# Fitting an antibody to a charged and oily surface

How can an antibody grip a surface where carboxylates, lysines and oily side chains lie close together? Covering nonpolar groups is usually rewarding, but a buried charge needs a partner to make up for the water it loses. This site, on a helix-turn-helix domain-containing protein, poses both problems at once.

The target sequence is: MRMTYEKSTDSAYIYFSKEKNNKIVKTISLNDDMTFNADIDENGNVIGIEILDFKETYGYIPKNIQVESLNDADSLKVYTPAEVAKILKVNSDTVRRYIRTGKIRASRVGKTYRITQKNIEEFLNSTLVK

The starting antibody Fv is: VH: EVHLVESGGGLVQPGRSLRLSCAASGFTSRSDWMHWVRQAPGKGLEWVSDINYSGDSIGYADSVKGRFTVSRDNAKNSLYLQMNSLRGEDTAIYYCAKSTTRTRGPYRGPMIVWGQGTTVTVSS VL: DIQMTQSPILLSASVGDRVTITCRASQSIDYLLNWYQQRTNGSPRLLIYAADSQMSGVPSRFSGSGSGTDFTLTINSLQPDDEADYYCQQDYSPYSTTFGAGTRLEIK

Predicted complex (target, then binder):
Amino acid sequence: MRMTYEKSTDSAYIYFSKEKNNKIVKTISLNDDMTFNADIDENGNVIGIEILDFKETYGYIPKNIQVESLNDADSLKVYTPAEVAKILKVNSDTVRRYIRTGKIRASRVGKTYRITQKNIEEFLNSTLVK
Amino acid sequence: EVHLVESGGGLVQPGRSLRLSCAASGFTSRSDWMHWVRQAPGKGLEWVSDINYSGDSIGYADSVKGRFTVSRDNAKNSLYLQMNSLRGEDTAIYYCAKSTTRTRGPYRGPMIVWGQGTTVTVSS
Amino acid sequence: DIQMTQSPILLSASVGDRVTITCRASQSIDYLLNWYQQRTNGSPRLLIYAADSQMSGVPSRFSGSGSGTDFTLTINSLQPDDEADYYCQQDYSPYSTTFGAGTRLEIK
Repeated sequence: MRMTYEKSTDSAYIYFSKEKNNKIVKTISLNDDMTFNADIDENGNVIGIEILDFKETYGYIPKNIQVESLNDADSLKVYTPAEVAKILKVNSDTVRRYIRTGKIRASRVGKTYRITQKNIEEFLNSTLVK
Repeated sequence: EVHLVESGGGLVQPGRSLRLSCAASGFTSRSDWMHWVRQAPGKGLEWVSDINYSGDSIGYADSVKGRFTVSRDNAKNSLYLQMNSLRGEDTAIYYCAKSTTRTRGPYRGPMIVWGQGTTVTVSS
Repeated sequence: DIQMTQSPILLSASVGDRVTITCRASQSIDYLLNWYQQRTNGSPRLLIYAADSQMSGVPSRFSGSGSGTDFTLTINSLQPDDEADYYCQQDYSPYSTTFGAGTRLEIK
């Protein structure tokens, strides 16, 4: 999925196409002003959305689309001390020491540690300068 | 909401000139086309001319080419039709209409907003 | 230039009737056909766009169909307020747009 914005026309387009060379066979408007439009392929799938007058309507130019996983277990992404060491640019012995001293929270699974992304973020937040 | 109000109609002699105006109020779009559509007494709708927002695309019906000139002033949200060398067959109600064009597609779009019309009578 | 042939020119029907108005293009215009209503002393009003897509606020008894060259407007269960002139219009051509000659619908 990608989004384009054309400043000269103040138009945005969101591409949903997952298939090569899909042909638009029909466009339907989602509002009476026809500034919010859906392109439909021969299979009945919406392959794109056109949004006209974007800045005029919303007061900003589109930039990045962030995808948030509402029902995903992303909070359960688990790292080893070696992986955390790469992220923090330190030795893995340093990470193990941080775990032993309580600076980084980790779960113990057997004799090995597992660190969540949340645990890494909490550590970075707790060590902020100022 | 967009509203269109035409003005400048009247009685004029053949061979003379007249300038119509259409004032748009409310929100206007960089994606719009503005149209002139006329209707002779007791007859159907006839497209006359149109112009896109930037003014770099303009259309004329064959019956008015060389005699009529469409223009727009986006700062005033206004559309104009300069009608020269008027003939009896130009007698009609002249409507202003707006459509919204796609950035992707070959068409101007349906005319979603219409004015009330202004009457032009060409008679000696 | 794309010619739009509309029929019938005059249609007389009773409240409750189903009526059909046809529009034929001189060449394929895909689905890019619009229908307008104009009541006596009124401005035109868009009813149907893209052959079969209904504008908001248009009663469900109005429907459109067709593609290519042959298109229809159908009014089910005719009402007194439906007495009007009806026009088809192509917006396929990048150079011009054209209307059909119109159909006058009279309610008995």

All structures and binding effects here are predicted by computation, not measured in a laboratory. H: and L: mark the antibody's heavy and light chains, target residues have no prefix, and numbering runs sequentially along each chain. Each mutant is made from, and compared with, the best design so far, called the incumbent.

## 1. H:R104N

In CDR-H3, H:R104 lies against Y13 and Y15 and hydrogen-bonds to the latter. What happens with a shorter, neutral asparagine?

The calculation shows no clear preference. Asparagine only grazes T9, and neighboring H:T103 loses its hydrogen bonds to E50. The contacts do not explain why these losses cost so little.

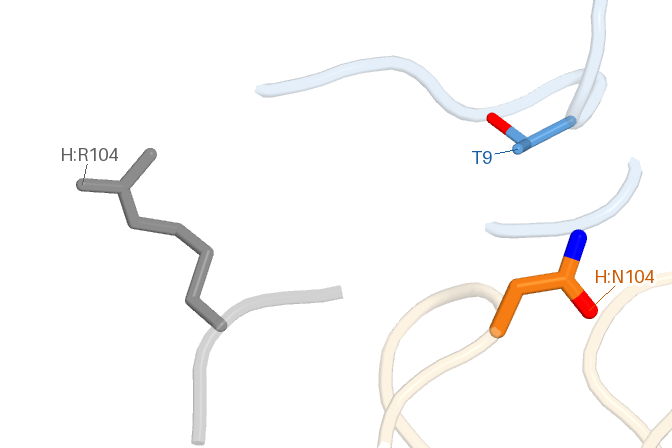
H:R104N near T9, with the old binder overlaid on the new pose; in close-ups the old side chain is gray, the new one orange and target residues blue. Throughout, dashed lines are the polar contacts of just the one model drawn; the discussion ignores those that don't recur across predictions.

## 2. H:S31T

H:S31, in CDR-H1, brushes T9, L52 and D53. Does adding a methyl group matter?

Predicted binding is essentially unchanged. Threonine rests against L52, while H:T100 loses its hydrogen bond to the D33 backbone, so gain and loss may cancel.

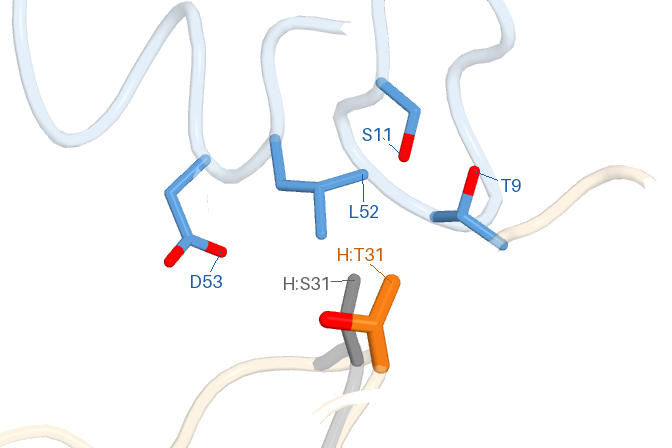
H:S31T with T9, S11, L52 and D53.

## 3. H:T103S

H:T103 in CDR-H3 hydrogen-bonds to E50 through both backbone and side chain. What does removing its methyl group do?

The modelled interface holds steady. Serine keeps both bonds, suggesting that the methyl is dispensable, and L:S56 gains a hydrogen bond to D32.

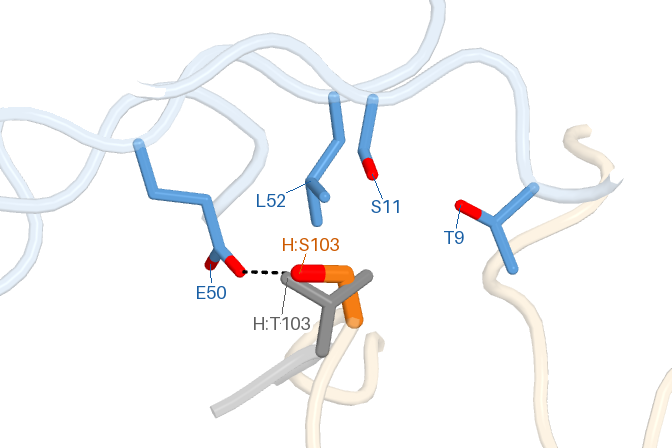
H:T103S with T9, S11, E50 and L52.

## 4. H:P110L

H:P110, also in CDR-H3, sits against M34. How does a larger nonpolar side chain fare beside this methionine?

The mutant is predicted to bind worse, and no reliable pose emerges. Proline restricts the backbone, so it may hold the loop in shape; leucine may also be too bulky.

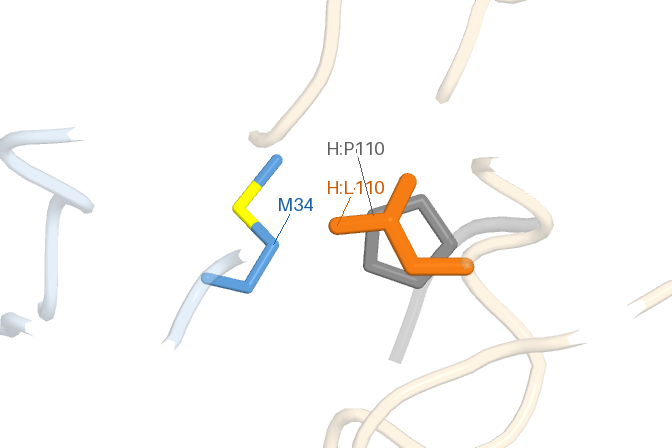
H:P110L beside M34.

## 5. H:S29E

The hydroxyl of H:S29 in CDR-H1 hydrogen-bonds to D53. Can glutamate take its place?

This replacement is disfavored by the calculation. The pose is uncertain, but exchanging a hydrogen-bond donor for a negative charge beside D53 probably brings repulsion.

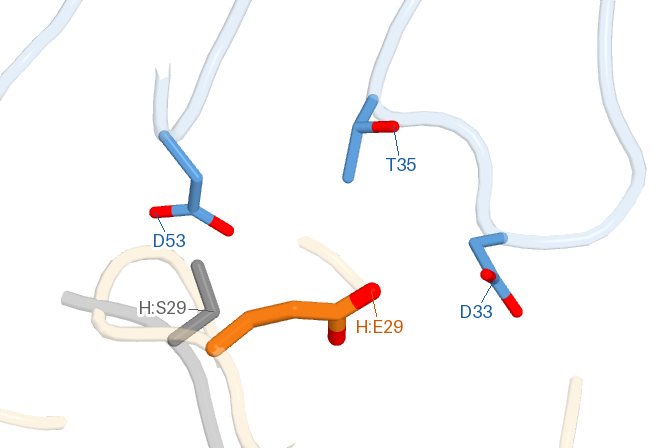
H:S29E with D33, T35 and D53.

## 6. H:F27Y

The ring of H:F27 in CDR-H1 leans on D53 and E56. What does a hydroxyl add?

Little changes in predicted binding. Tyrosine keeps both contacts and hydrogen-bonds to D53, perhaps merely replacing a bond that water would supply.

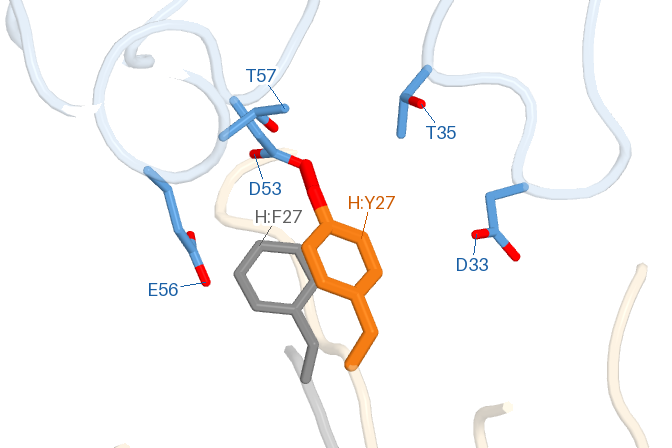
H:F27Y with nearby residues including D53 and E56.

## 7. H:F27R

Both partners of H:F27, D53 and E56, are acidic. How does positively charged arginine compare?

It is neither favored nor disfavored. Arginine makes no lasting contact with the target, which suggests that the original ring contributes little.

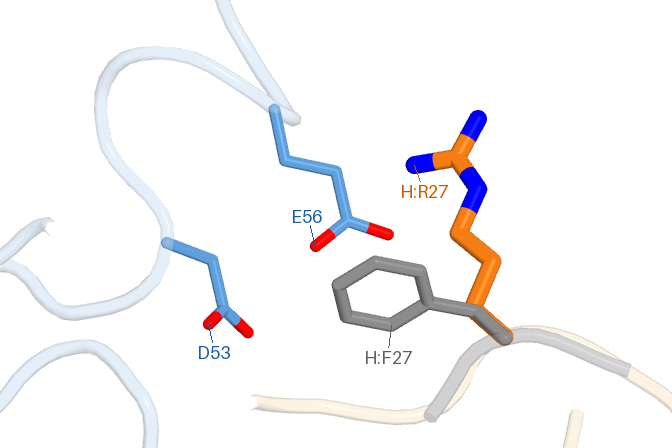
H:F27R with D53 and E56.

## 8. H:F27H

What if a smaller, polar ring takes over from H:F27 beside D53 and E56?

The modelled interface is comparable to the incumbent's. Histidine retains only the E56 contact. This position appears tolerant, and the starting design remains the incumbent.

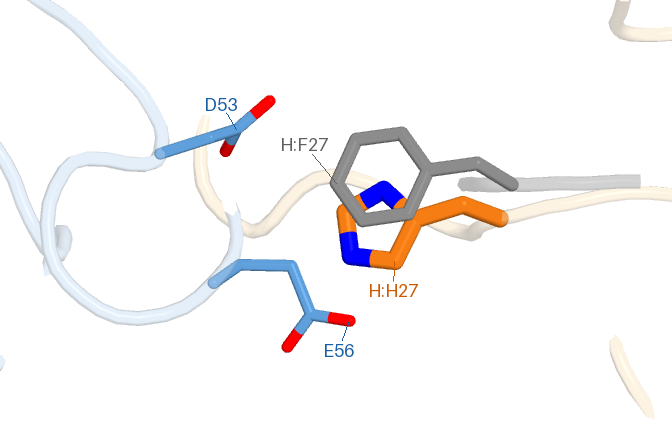
H:F27H with D53 and E56.

## 9. H:F27S and L:M55W

Here H:F27, next to D53 and E56, shrinks to serine, while L:M55, which touches D32 from CDR-L2, grows to tryptophan. How does the pair fare?

The modelled interface deteriorates, leaving no dependable pose. The tolerance seen at H:F27 casts suspicion on the bulky tryptophan, though neither replacement is tested alone.

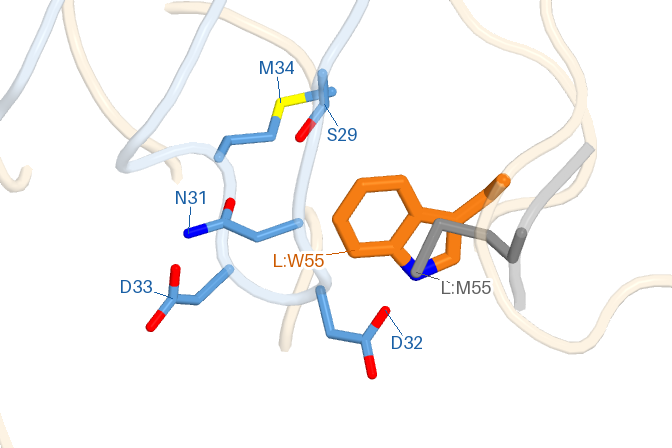
L:M55W with S29, N31, D32, D33 and M34.

## 10. H:R102S

H:R102 in CDR-H3 forms salt bridges with D39 and E50, hydrogen-bonds to T27 and touches N37. What follows when serine replaces it?

Predicted binding hardly moves. Serine hydrogen-bonds to E50, and L:S56 gains a bond to D32. The salt bridges may repay little more than the cost of stripping water from their charges.

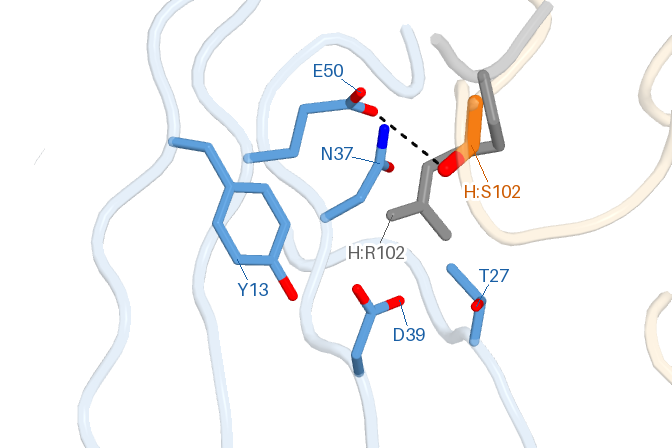
H:R102S with Y13, T27, N37, D39 and E50.

## 11. H:R30Y and L:M55N

H:R30 in CDR-H1 lies against T9, and L:M55 against D32. Do tyrosine and asparagine suit these places?

The calculation disfavors the combination and yields no trustworthy pose. Losing a positive charge near an acidic surface could matter, as could losing methionine's nonpolar contact, but the effects cannot be separated.

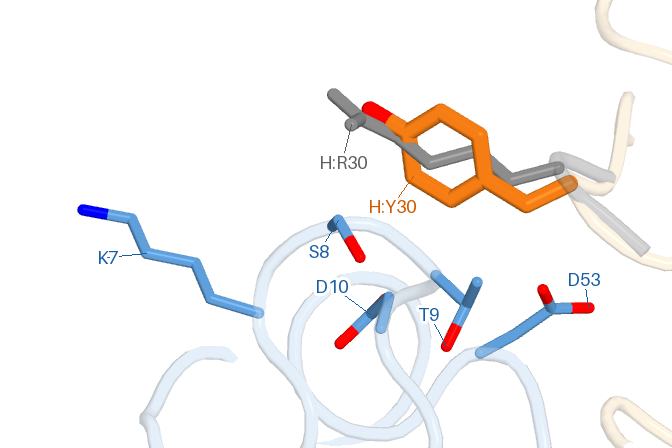
H:R30Y with K7, S8, T9, D10 and D53.

## 12. H:T100K and L:Y31F

H:T100 in CDR-H3 touches M34 and hydrogen-bonds to the D33 backbone. L:Y31 in CDR-L1 touches K26 and hydrogen-bonds to the T27 backbone. What happens when both lose their hydroxyls, becoming lysine and phenylalanine?

The mutant is predicted to bind better and becomes the incumbent. Lysine stretches along M34 and L52 to form a salt bridge with D53, while phenylalanine covers I24 through T27. H:S31 gains a hydrogen bond to D53 and H:R30 reaches S8 and D10, although H:F27 leaves D53 and H:R104 loses its bond to Y15.

Lysine's hydrocarbon stem and charged tip seem well matched to this mixed patch, but the credit belongs to the pair.

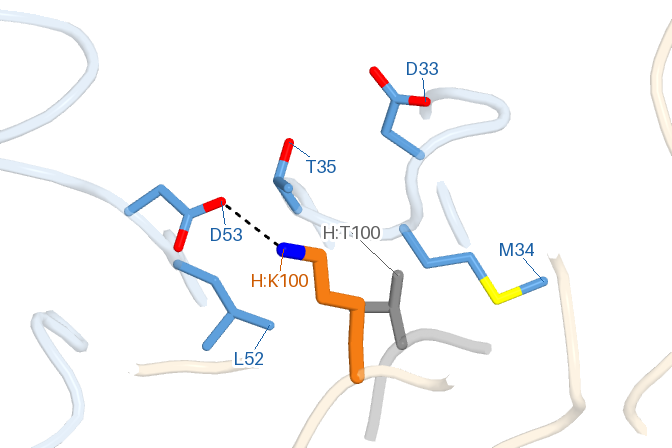
H:T100K with D33, M34, T35, L52 and D53.

## 13. L:F31L and L:Y49A

L:F31 now spans I24 through T27. Framework residue L:Y49 rests on S29 and M34 and hydrogen-bonds to the S29 backbone. Can leucine and alanine stand in for these rings?

Predicted binding is worse. Leucine reaches only K26, and alanine scarcely meets M34. Reduced coverage is the likely cause, with each replacement's share unknown.

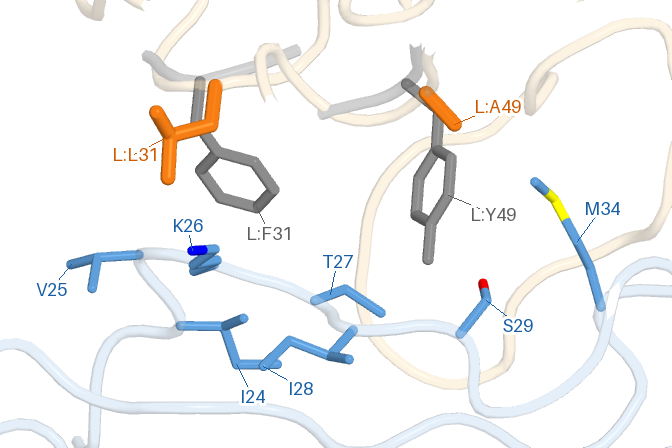
L:F31L and L:Y49A with I24 through S29 and M34.

## 14. H:K100V and L:M55W

H:K100 touches M34 and L52 and pairs with D53, while L:M55 now meets both D32 and M34. What do valine and tryptophan make of this region?

The modelled interface deteriorates sharply, and the pose is unresolved. Valine cannot form the salt bridge, and tryptophan may crowd the loop bearing D32. Either or both could be responsible.

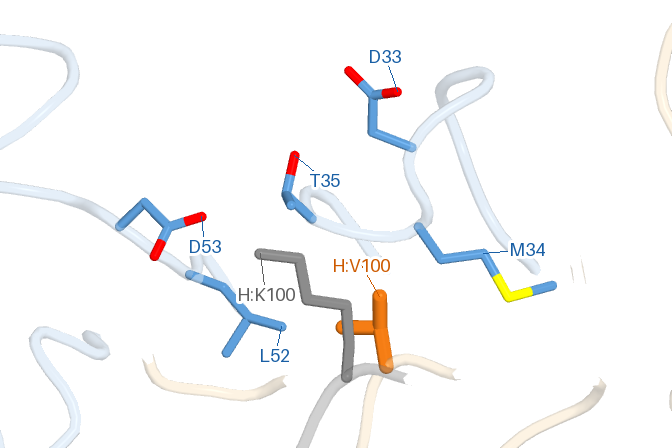
H:K100V with D33, M34, T35, L52 and D53.

## 15. L:D52N

L:D52 in CDR-L2 forms a salt bridge with K26. What is the effect of a similarly sized, neutral amide?

The calculation favors it, so L:D52N joins the incumbent. Asparagine makes only glancing contact with K26, while L:Y49 gains contact with I28. Shedding a negative charge may help at this acid-rich site, although the contacts alone do not settle the reason.

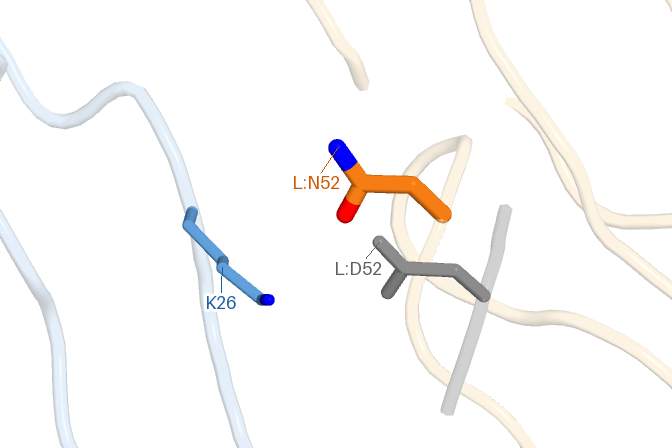
L:D52N beside K26.

## 16. H:R104P and L:Y49F

In the incumbent, H:R104 meets Y13, Y15 and I24 and hydrogen-bonds to the N22 backbone. L:Y49 covers I28, S29 and M34 and bonds to the S29 backbone. How do proline and phenylalanine compare?

This mutant is predicted to bind worse. Proline touches only Y13, and phenylalanine keeps the packing without the hydrogen bond. H:K100 trades M34 for T35, and H:T103 gains contact with S11 and E50 but loses its side-chain bond to E50. Since asparagine was tolerated in place of H:R104 earlier, proline's backbone constraint or the missing tyrosine hydroxyl may matter more than the lost arginine.

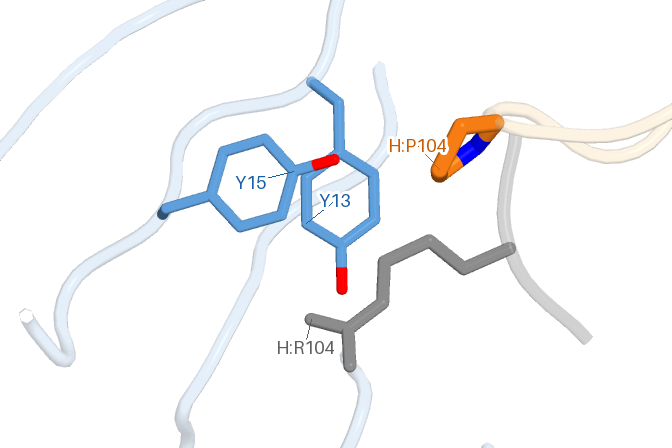
H:R104P with Y13 and Y15, the old binder overlaid on the new pose.

## 17. H:G105L

H:G105 in CDR-H3 has no persistent contact with the target. What happens when this flexible glycine becomes leucine?

The modelled interface improves, and the replacement is kept. Leucine settles against I24 and T27, while H:R102 gains contact with N37 and H:R104 hydrogen-bonds to the I47 backbone. The new side chain probably covers unused nonpolar surface and may also steady the loop.

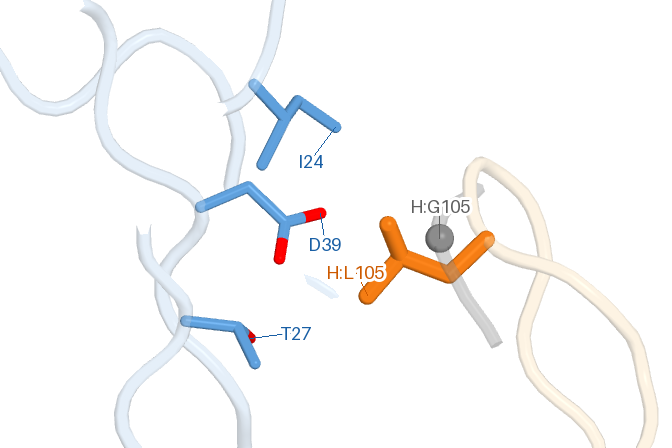
H:G105L with I24, T27 and D39.

The best design overall carries H:T100K, H:G105L, L:Y31F and L:D52N. It is predicted to bind far better than the start, with a confidently modelled interface.

Its sequence is: VH: EVHLVESGGGLVQPGRSLRLSCAASGFTSRSDWMHWVRQAPGKGLEWVSDINYSGDSIGYADSVKGRFTVSRDNAKNSLYLQMNSLRGEDTAIYYCAKSKTRTRLPYRGPMIVWGQGTTVTVSS VL: DIQMTQSPILLSASVGDRVTITCRASQSIDFLLNWYQQRTNGSPRLLIYAANSQMSGVPSRFSGSGSGTDFTLTINSLQPDDEADYYCQQDYSPYSTTFGAGTRLEIK

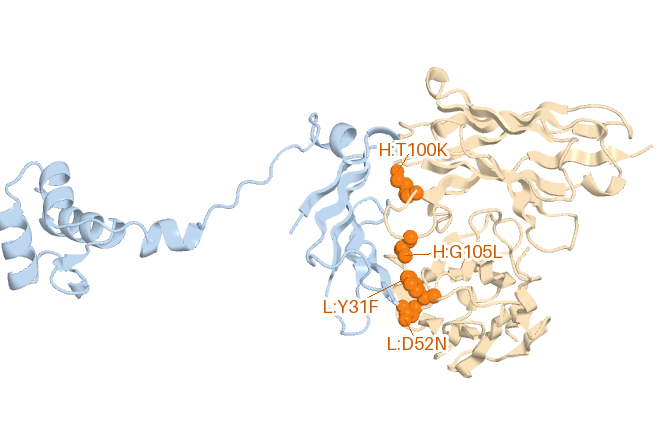
The whole final complex, with the target pale blue, the binder pale orange and side chains that differ from the start as orange spheres.

## What this target wants from a binder

The predictions favor nonpolar coverage from I24 to T27, supplied by H:L105 and L:F31, with neutral L:N52 near K26. Around D53 they favor hydrogen-bond donors and positive charge: H:S29, H:S31 and the long H:K100, whose benefit is seen only together with L:F31.

M34 is surrounded by H:K100, H:P110, H:I112, L:Y49 and L:M55. The predictions support keeping the proline and, less certainly, the tyrosine and methionine, which are only ever replaced in pairs of changes.

H:R102 and H:T103 engage E50, yet serine serves comparably at either position in the starting design. H:F27 also accepts varied side chains, so a visible contact need not be a valuable one.

The calculations argue against glutamate in place of H:S29 and leucine in place of H:P110. They also suggest caution with tryptophan at L:M55, proline at H:R104, and shrinking the light chain's two contacting rings together.